The target is a putative pyridoxine/pyridoxamine 5'-phosphate oxidase from Actinomycetes, and the chain used here may be one domain of it. Every structure and every binding outcome on this page is computed; nothing here has been measured at the bench.

Target sequence: MNAAERREFVRSHRAAIFGYSRKKDGPSLTVVYYVMDGDDILVSSTTPRSKTRAVVRNPKISLCVLDESWPFAYLTVYCDATVDATVESDLDAVVSLYKRIFGTILGREFDDSAAHDDVVEKAIKEERVVLRLKPYATFMTPPRPITSEADIAPLVHLESTTMPW

The binder is a 71-residue minibinder made of three helices.

Starting design: SGKLSPEEKAKAKEVADKVLNDVANAPHVLSLNEVVDLIHKYIKEVFGDLSDGELQSVLIVVNMFVFKDQV

Predicted starting complex, target first:
């Protein structure tokens, strides 16, 4: 998987496993929805959530994007994360991301005016934040691309690899 | 307006309750796309035909009720 393919794999999915460090336990793993902003990944969270506090404490997080269709590819993406906006610092950015996340779930884009005041009200109440994830490295075991009988005959053992973003 | 009326919010809550009831009574675990299909089905039943602008606003508010803790 080259750099363009890695970006397309992340762009073409909507959910990932978000990994962050904890003080006493092994890493916490939670499911998040995300969207792309250029080469960055955006996640909507809230100020009191554990993942938000963890990002403030340690900006090193990882995403694991996986496909549940053949050939069951996955990609781990190592990121530097920041709290890029809060309802206090940039309400428009918070609301825009929150609405884009609804769009990813519902399978469509929304006009800026669609339920705008309802989204603002909910974002303020929940103390919504924008987490910006800046990828710097990736890791995967490449899946076997069996698309025809010709691909079956040569059984190839593919090695796991760390790649730049 | 960028805000649903109290009557529209009550209908959006009714849609969400119908969706969640179907999820709870389904004979198998529903995929995300199957839940989204139920959202569209019950919007049509409760609201009738909507303009695209109206539908967008209703979809967002119904989503807030259905996916409350999952975003």
């Amino acid at each position: 998987m080259n750099a363009a393919e890695r970006r397309e794999f992340v762009r073409s999915h909507r959910a990932a496993i978000f990994g962050y460090s904890r003080k006493k336990d092994g890493p916490s793993l939670t499911v998040v929805y995300y969207v792309m902003d250029g080469d960055d990944i955006l996640v909507s969270s809230t100020t009191p959530r554990s993942k938000t506090r963890a990002v403030v404490r340690n900006p090193k997080i990882s995403l694991c994007v996986l496909d549940e269709s053949w050939p069951f590819a996955y990609l781990t993406v190592y990121c530097d994360a920041t709290v890029d906006a809060t309802v206090e610092s940039d309400l428009d950015a918070v609301v825009s991301l929150y609405k884009r996340i609804f769009g990813t779930i519902l399978g469509r884009e929304f006009d800026d005016s669609a339920a705008h005041d309802d989204v603002v009200e909910k974002a303020i109440k929940e103390e919504r934040v924008v987490l910006r994830l800046k990828p710097y490295a990736t890791f995967m075991t490449p899946p076997r691309p069996i698309t025809s009988e010709a691909d079956i005959a040569p059984l190839v053992h593919l090695e796991s690899t760390t790649m730049p973003w | 307006s960028g805000k649903l009326s109290p009557e529209e919010k009550a209908k959006a809550k009714e849609v969400a309750d119908k969706v969640l009831n179907d999820v709870a009574n389904a004979p198998h675990v529903l995929s995300l796309n199957e839940v989204v299909d139920l959202i569209h089905k019950y919007i049509k039943e409760v609201f009738g035909d909507l303009s695209d602008g109206e539908l967008q606003s209703v979809l967002i508010v119904v989503n807030m009720f259905v996916f409350k803790d999952q975003v």

Helix 3 of the binder does most of the work. Its residues Gln56, Ser57, Leu59, Ile60, Asn63, Met64 and Phe67 lie along a target surface built from the helix around Phe102, Ile105 and Leu106, the loop from Arg108 to Ala115, and the start of the next helix, around Asp118. Asp52, at the near end of helix 3, forms a salt bridge with the target's Arg108. Helix 2 adds Leu32, Asn33 and Val36, which face the target's Arg14, Tyr33, Ile105 and Leu106. The binder's N-terminal loop (Gly2, Lys3, Leu4) and Lys9 on helix 1 meet the acidic stretch at Asp117, Asp118 and Glu121, while Val71 at the C-terminus reaches Arg49, Tyr98 and Arg128. This design is the first reference, and each variant below is compared with the reference of its moment.

The first variant swaps Asp52 to Glu. Asp52 sits on helix 3 and holds a salt bridge with the target's Arg108. As for Asp52 to Glu, the binder ends up binding about as well as before, by prediction, and the reference stays. Glu52 makes the same salt bridge. The likely reason is that both side chains carry the negative charge that Arg108 attracts.

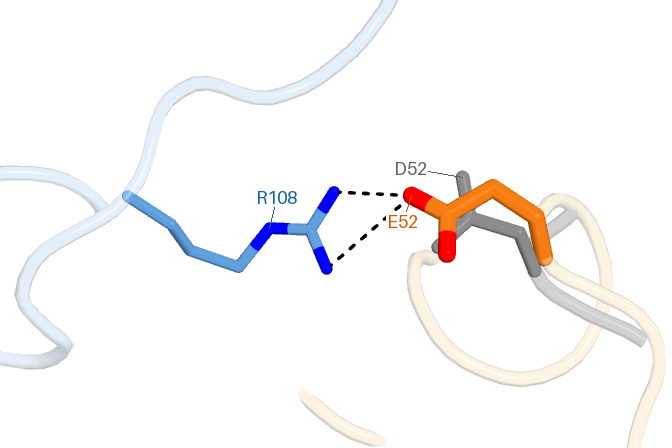
Asp52 to Glu beside the target's Arg108, with the old side chain in gray, the new one in orange and the target in blue. In every panel, a dashed line is a polar contact in that particular model; a bond that most other predictions lack is treated as absent in the text.

The next variant makes two swaps on helix 3, Leu59 to Trp and Asn63 to Tyr. Leu59 packs against the target's Phe110, and Asn63 against Phe102 and Leu106. Against the reference, the pair likely loses on binding, so it is dropped. Trp59 now touches Leu106, Arg108 and Phe110, and Tyr63 adds Ile105, but Asp52 loses its salt bridge with Arg108, and Leu32 and Gln56 each lose a contact. Two large aromatic rings probably disturb their neighbors more than they add, though the pair can't be split.

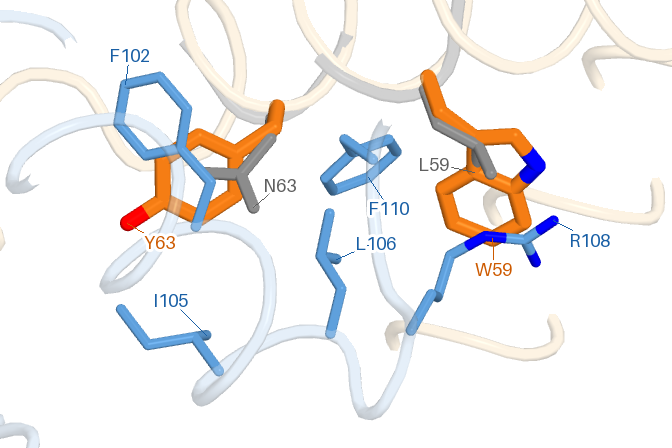
Leu59 to Trp and Asn63 to Tyr, near the target's Phe102, Ile105, Leu106, Arg108 and Phe110.

Another variant swaps Val36 to Phe. Val36 is on helix 2 and packs against the target's Leu106. Val36 to Phe on the binder: predicted binding is down vs. the reference, which stays as it is. Phe36 reaches Ile105 as well as Leu106, yet Asn33 loses its hydrogen bond to Arg14, Leu32 lets go of Tyr33, and Gln56 lets go of Ala114. The larger ring seems to cost more around it than its extra greasy contact returns.

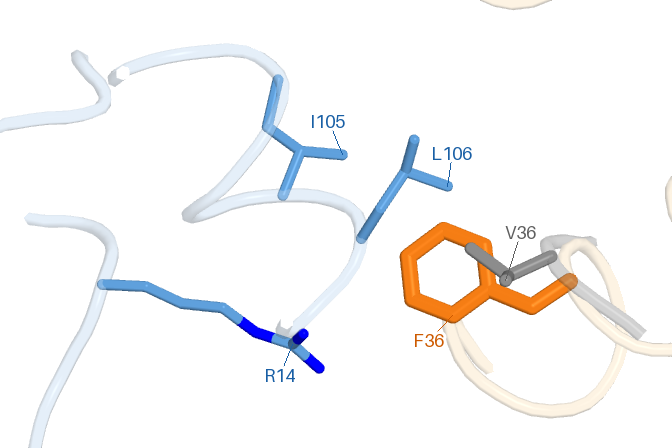
Val36 to Phe, near the target's Arg14, Ile105 and Leu106.

Position 52 comes up again, this time as Asp52 to Ala, which removes the side chain that bridges to Arg108. Asp52 to Ala / the target: unfavorable, according to the model, and the reference keeps its Asp. Ala52 has no steady contact with the target. Leu59 picks up Arg108, but Gln56 loses it and Met64 loses Asp118. Since Glu holds level here and Ala does not, the negative charge facing Arg108 is the probable reason.

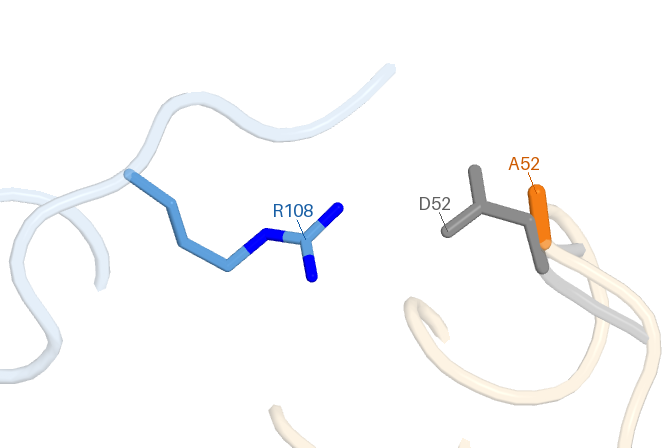
Asp52 to Ala, opposite the target's Arg108.

The following variant pairs Ala24 to Glu with Asn33 to Asp. Ala24, on helix 1, has no steady contact with the target, and Asn33, on helix 2, forms a hydrogen bond to Arg14. As for this pair, the binder ends up binding better in the prediction. Asp33 now forms a salt bridge with Arg14, Glu24 still touches nothing steadily, and Val71 gains a contact with Ile101. An acid opposite an arginine is a plausible source of the gain, but no variant tests either swap alone. Both are carried forward, so the reference now has Glu24 and Asp33.

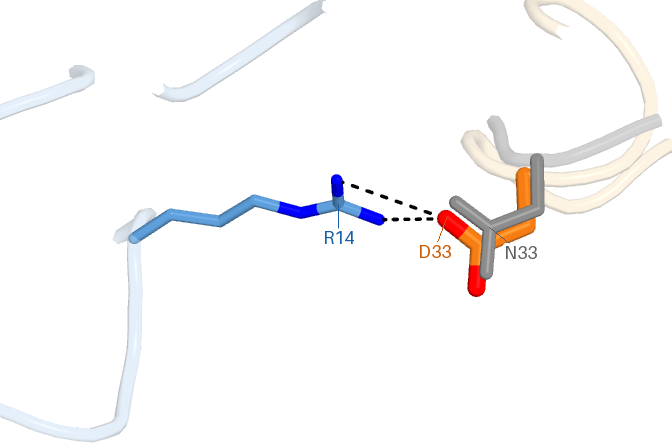
Asn33 to Asp, facing the target's Arg14.

On this new reference, a variant swaps Gln56 to Lys and Val71 to Arg. Gln56 is a busy residue in the middle of the interface: it packs against Arg108, Phe110, Asp111 and Ala114 and hydrogen-bonds to Asp111, including its backbone. Val71 hydrogen-bonds through its own backbone to Arg49 and Arg128 and packs against Tyr98 and Ile101. Against the reference, the pair likely loses on binding, and by a wide margin; it is not kept. The model finds no reliable placement for it, so there are no new contacts to read. Both swaps put positive charge near target arginines, which may be part of the trouble.

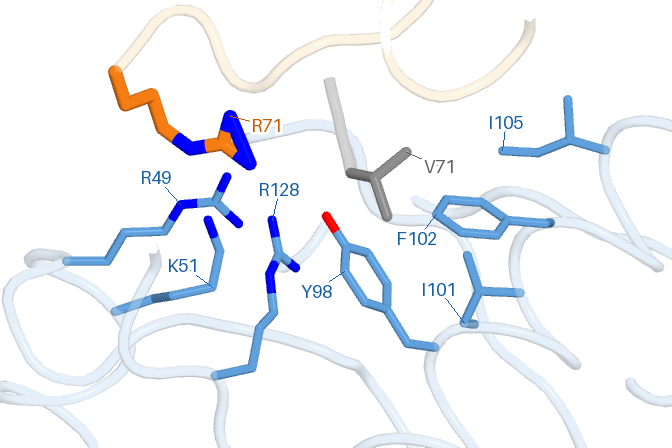
Val71 to Arg laid onto the earlier design's pose, near the target's Arg49, Lys51, Tyr98, Ile101, Phe102, Ile105 and Arg128.

Next come Asp52 to Asn and Gln56 to Glu together, altering the salt bridge to Arg108 and the cluster of Gln56 contacts just described. Asp52 to Asn with Gln56 to Glu on the binder: predicted binding is down vs. the reference, which is unchanged. Asn52 keeps only a hydrogen bond to Arg108. Glu56 takes up a salt bridge with Arg108 and still bonds to the backbone of Asp111, but it no longer packs against Asp111 or Ala114. Moving the acid from 52 to 56 does not appear to be an even trade, perhaps because Glu56 also sits close to the acidic Asp111.

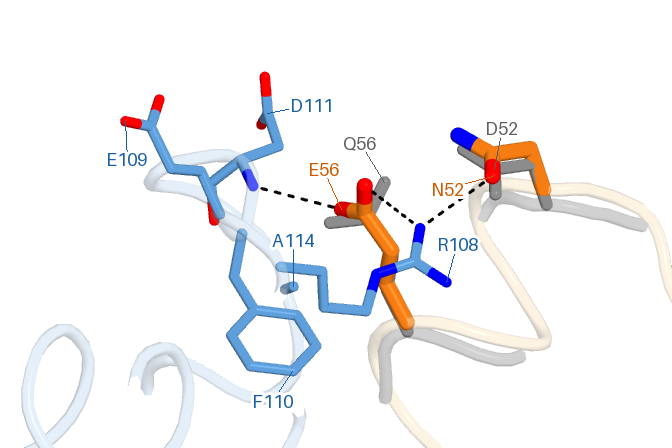
Asp52 to Asn and Gln56 to Glu, near the target's Arg108, Glu109, Phe110, Asp111 and Ala114.

A single swap follows at Ser57 on helix 3, to Asp. The Ser57 side chain hydrogen-bonds to the backbone of the target's Ala115 and packs against that residue. Ser57 to Asp / the target: no effect expected, and the reference stays. Asp57 keeps the hydrogen bond and loses the packing. Keeping that polar contact is probably enough to hold level.

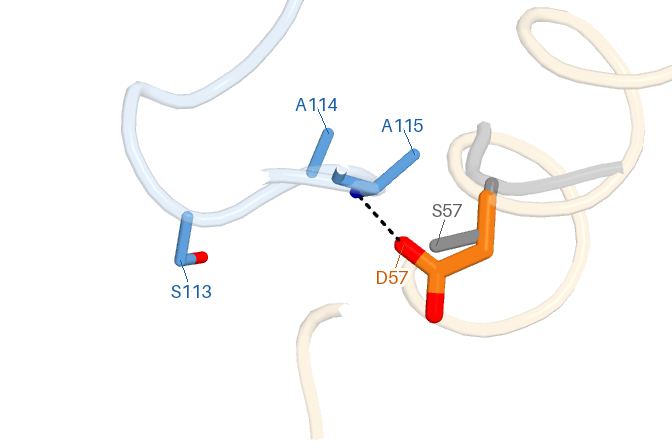
Ser57 to Asp, near the target's Ser113, Ala114 and Ala115.

Positions 56 and 57 then change together, Gln56 to Ser and Ser57 to Val. At stake are the wide set of Gln56 contacts and Ser57's bond to the backbone of Ala115. As for this pair, the binder ends up binding far worse in the prediction, and it goes no further. Ser56 keeps Phe110 and gains a hydrogen bond to Arg108, but everything at Asp111 and Ala114 is gone. Val57 still packs against Ala115 without the hydrogen bond. Ser is too short to replace Gln's reach, and Val has no polar group to offer; which matters more is not separated.

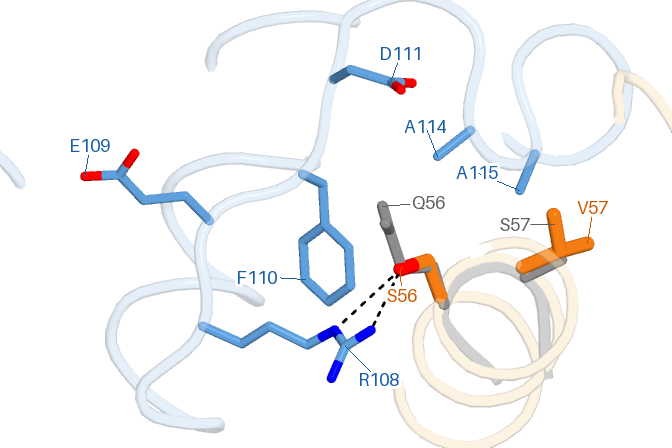
Gln56 to Ser and Ser57 to Val, near the target's Arg108, Glu109, Phe110, Asp111, Ala114 and Ala115.

Back on helix 2, a variant swaps Asp33 to Trp, replacing the residue that forms the salt bridge with Arg14. Against the reference, Asp33 to Trp likely loses on binding, and Asp33 stays. Trp33 packs against Arg14, Leu106 and Gly107, while Asn63 loses Phe102. The new contacts are broader but carry no charge to pair with Arg14, which is the likely shortfall.

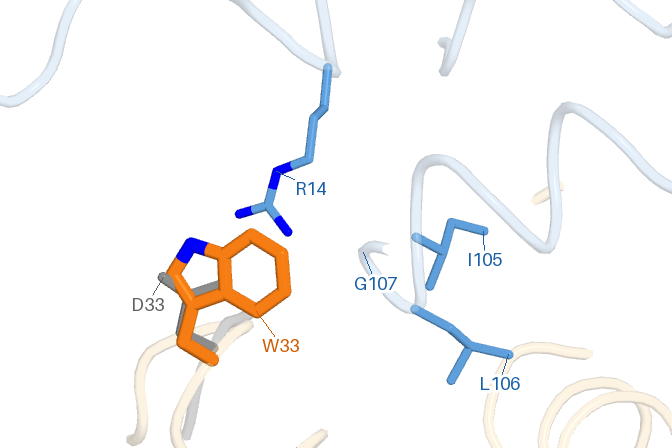
Asp33 to Trp, near the target's Arg14, Ile105, Leu106 and Gly107.

The next variant joins Lys3 to Arg, in the N-terminal loop, with Phe67 to Val, late in helix 3. Lys3 lies against Asp117 and Asp118 of the target, and Phe67 against Ile105. Lys3 to Arg with Phe67 to Val on the binder: predicted binding is flat vs. the reference, which is retained. Arg3 holds its place and adds salt bridges with Asp118 and Glu121. Val67 has no steady contact, though Leu32 picks up Ile105. A gain in charge pairing may be offsetting the loss of the ring, but the two swaps are not tested apart.

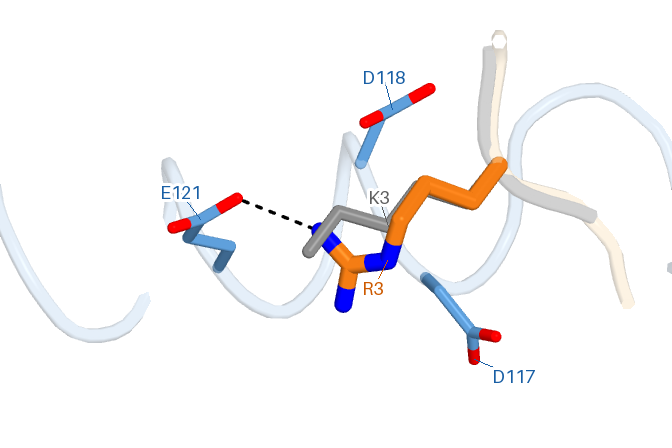
Lys3 to Arg, near the target's Asp117, Asp118 and Glu121.

Gln70 to Asp comes next, close to the end of helix 3, where Gln70 only grazes the target's Tyr33. Gln70 to Asp / the target: no effect, as modelled, and Gln70 stays. Asp70 grazes Tyr33 in the same way, and Leu32 gains Ile105. A side chain at the margin of the interface probably has little to win or lose.

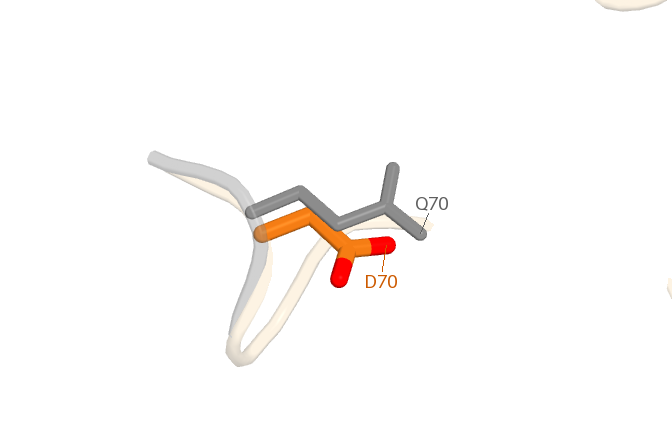
Gln70 to Asp, with no target residue close enough to be drawn.

Val71 is then swapped to Asp. In the reference its backbone bonds to Arg49 and Arg128, and its side chain packs against Tyr98 and Ile101. As for Val71 to Asp, the binder ends up binding about as well as before, by prediction, so the reference is kept. Asp71 gives up all of those contacts and rests against the target's Val32 instead, while Leu32 gains Ile105 and Asn63 loses Phe102. The contacts don't explain why so large a change costs nothing; perhaps this chain end simply contributes little.

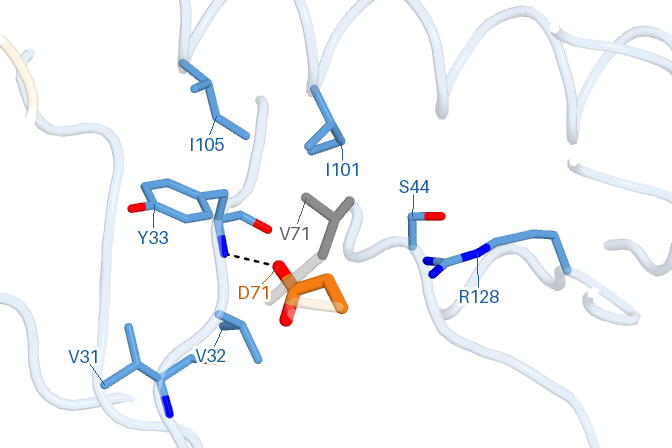
Val71 to Asp, near the target's Val31, Val32, Tyr33, Ser44, Ile101, Ile105 and Arg128.

At the other end of the chain, Leu4 becomes Arg. Leu4 sits in the N-terminal loop and bonds through its backbone to Asp118. Against the reference, Leu4 to Arg likely loses on binding, and Leu4 remains. Arg4 does form a salt bridge with Asp118, but that backbone bond disappears, Gly2 loses its backbone bonds with His116 and Asp117, and Lys3 loses Asp117. The new charge pair apparently doesn't make up for a disturbed loop.

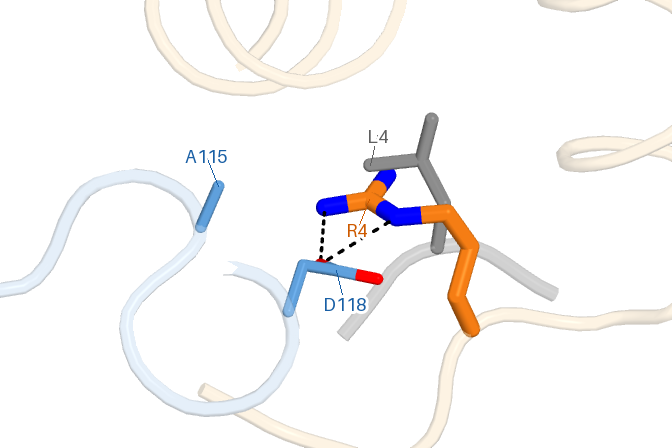
Leu4 to Arg, near the target's Ala115 and Asp118.

Leu4 changes again, now to Tyr, together with Leu32 to Glu. Leu32, on helix 2, packs against the target's Arg14 and Tyr33. Leu4 to Tyr with Leu32 to Glu on the binder: predicted binding is far down vs. the reference, which stands. The model gives no dependable pose, so the new contacts can't be read. A charged Glu where a greasy Leu packs is a reasonable suspect, but the Tyr may share the blame.

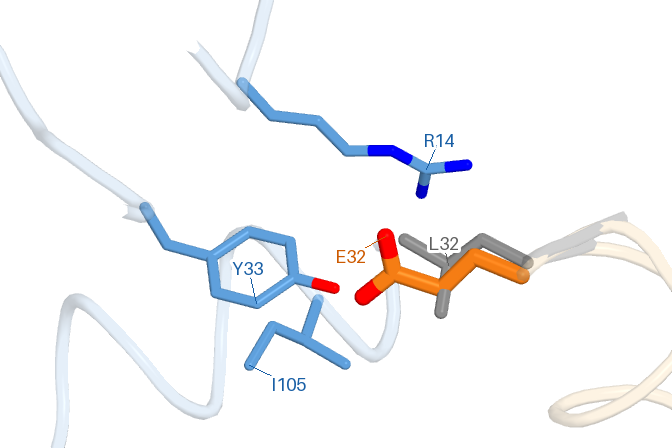
Leu32 to Glu laid onto the earlier design's pose, near the target's Arg14, Tyr33 and Ile105.

The variant after that swaps Asn63 to Ser, in the middle of helix 3, where Asn63 packs against Phe102 and Leu106. Asn63 to Ser / the target: favorable, by prediction, and Ser63 joins Glu24 and Asp33 in the new reference. Ser63 touches only Phe102. Around it, Leu32 gains Ile105 and Val71 trades Tyr98 for Phe102, while Ile60 loses Phe102. The contact changes are mixed and don't settle the matter, but a smaller side chain may let the neighbors sit more comfortably.

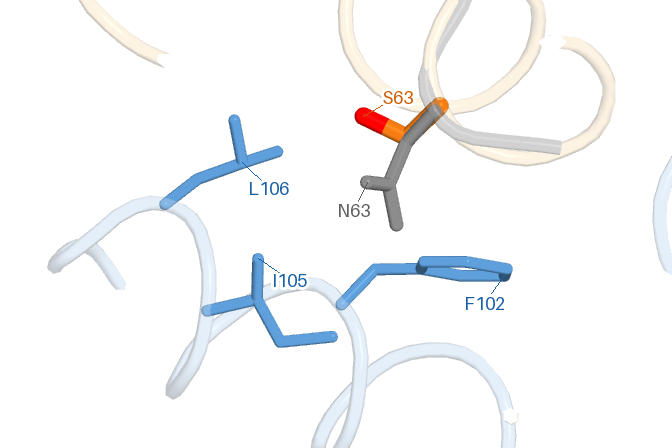
Asn63 to Ser, near the target's Phe102, Ile105 and Leu106.

With that reference, Val29 to Ile is combined with Asp52 to Glu. Val29 lies in a loop and has no steady contact with the target; Asp52 has its salt bridge with Arg108. As for this pair, the binder ends up binding about as well as before, according to the model, and the reference doesn't change. Ile29 still touches nothing steadily, and Glu52 keeps the salt bridge, so the charge at 52 is again preserved.

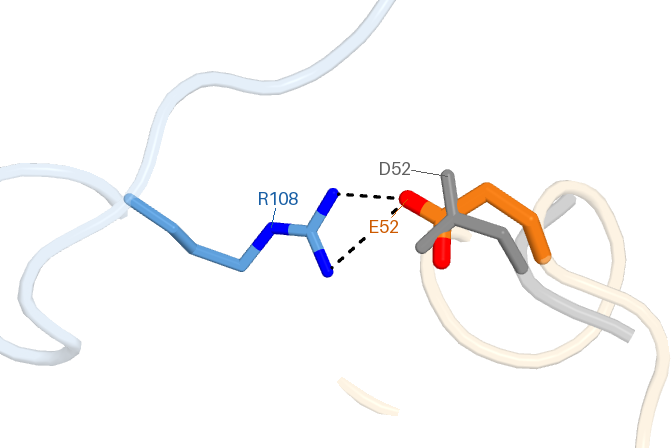
Asp52 to Glu, beside the target's Arg108.

Another variant combines Asp52 to Glu with Ser57 to Asp, touching the Arg108 salt bridge and the bond to the backbone of Ala115 at once. Against the reference, the pair likely ties on binding, and neither swap is adopted. Glu52 keeps the salt bridge, and Asp57 keeps the hydrogen bond while losing its packing against Ala115. Both key polar contacts survive, which probably explains the level result.

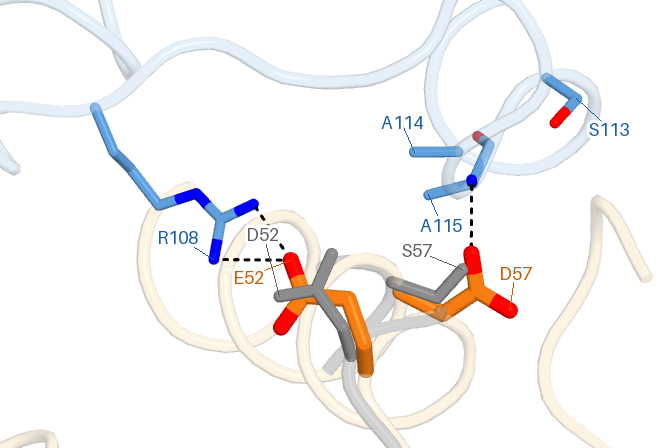
Asp52 to Glu and Ser57 to Asp, near the target's Arg108, Ser113, Ala114 and Ala115.

The overall best is therefore the reference carrying Ala24 to Glu, Asn33 to Asp and Asn63 to Ser, and it is predicted to bind far better than the starting design.

Final design: SGKLSPEEKAKAKEVADKVLNDVENAPHVLSLDEVVDLIHKYIKEVFGDLSDGELQSVLIVVSMFVFKDQV

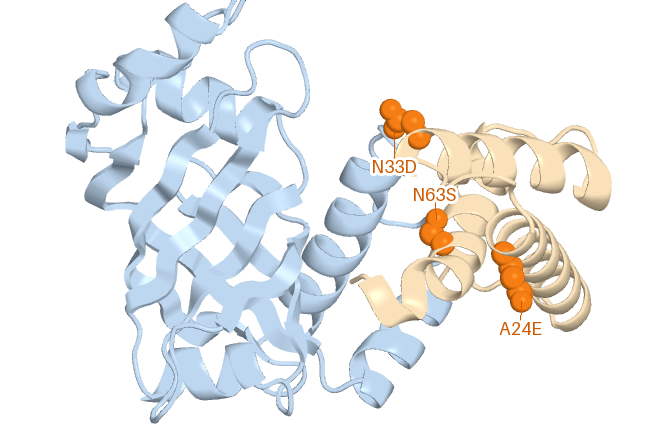
The whole final complex, with the target in pale blue, the binder in pale orange and the side chains that differ from the start as orange spheres.

What this target seems to want, going by the predictions, is acids opposite its arginines and modest side chains on its greasy surface. Position 52 favors Asp or Glu to pair with Arg108, and Ala is predicted to be worse. Position 33 favors Asp facing Arg14: Trp is worse there, and the step from Asn to Asp comes with a gain, though Glu24 arrives with it. Gln56 looks well matched to Phe110, Asp111 and Ala114. Lys, Glu and Ser all do worse in its place, but always alongside a second swap. Position 57 wants a side chain that can hydrogen-bond to the backbone of Ala115, and Ser and Asp serve equally.

Along the surface of Phe102, Ile105 and Leu106, the predictions favor restraint. Ser at 63 beats Asn, and Val at 36 beats Phe. Leu59 and Leu32 are best left greasy, though the evidence against Trp59 and Glu32 comes only from paired swaps. In the N-terminal loop, Leu4 is better kept than changed to Arg, even with Asp118 close by, and a positive residue at 3 suits the target's acidic patch. The far end of helix 3 is more forgiving: Asp is tolerated at 70 and 71, and Val at 67 when Arg3 comes with it. What to avoid is bulk that costs neighboring contacts, the loss of the charge facing Arg108, and, more tentatively, extra positive charge near the target's arginines.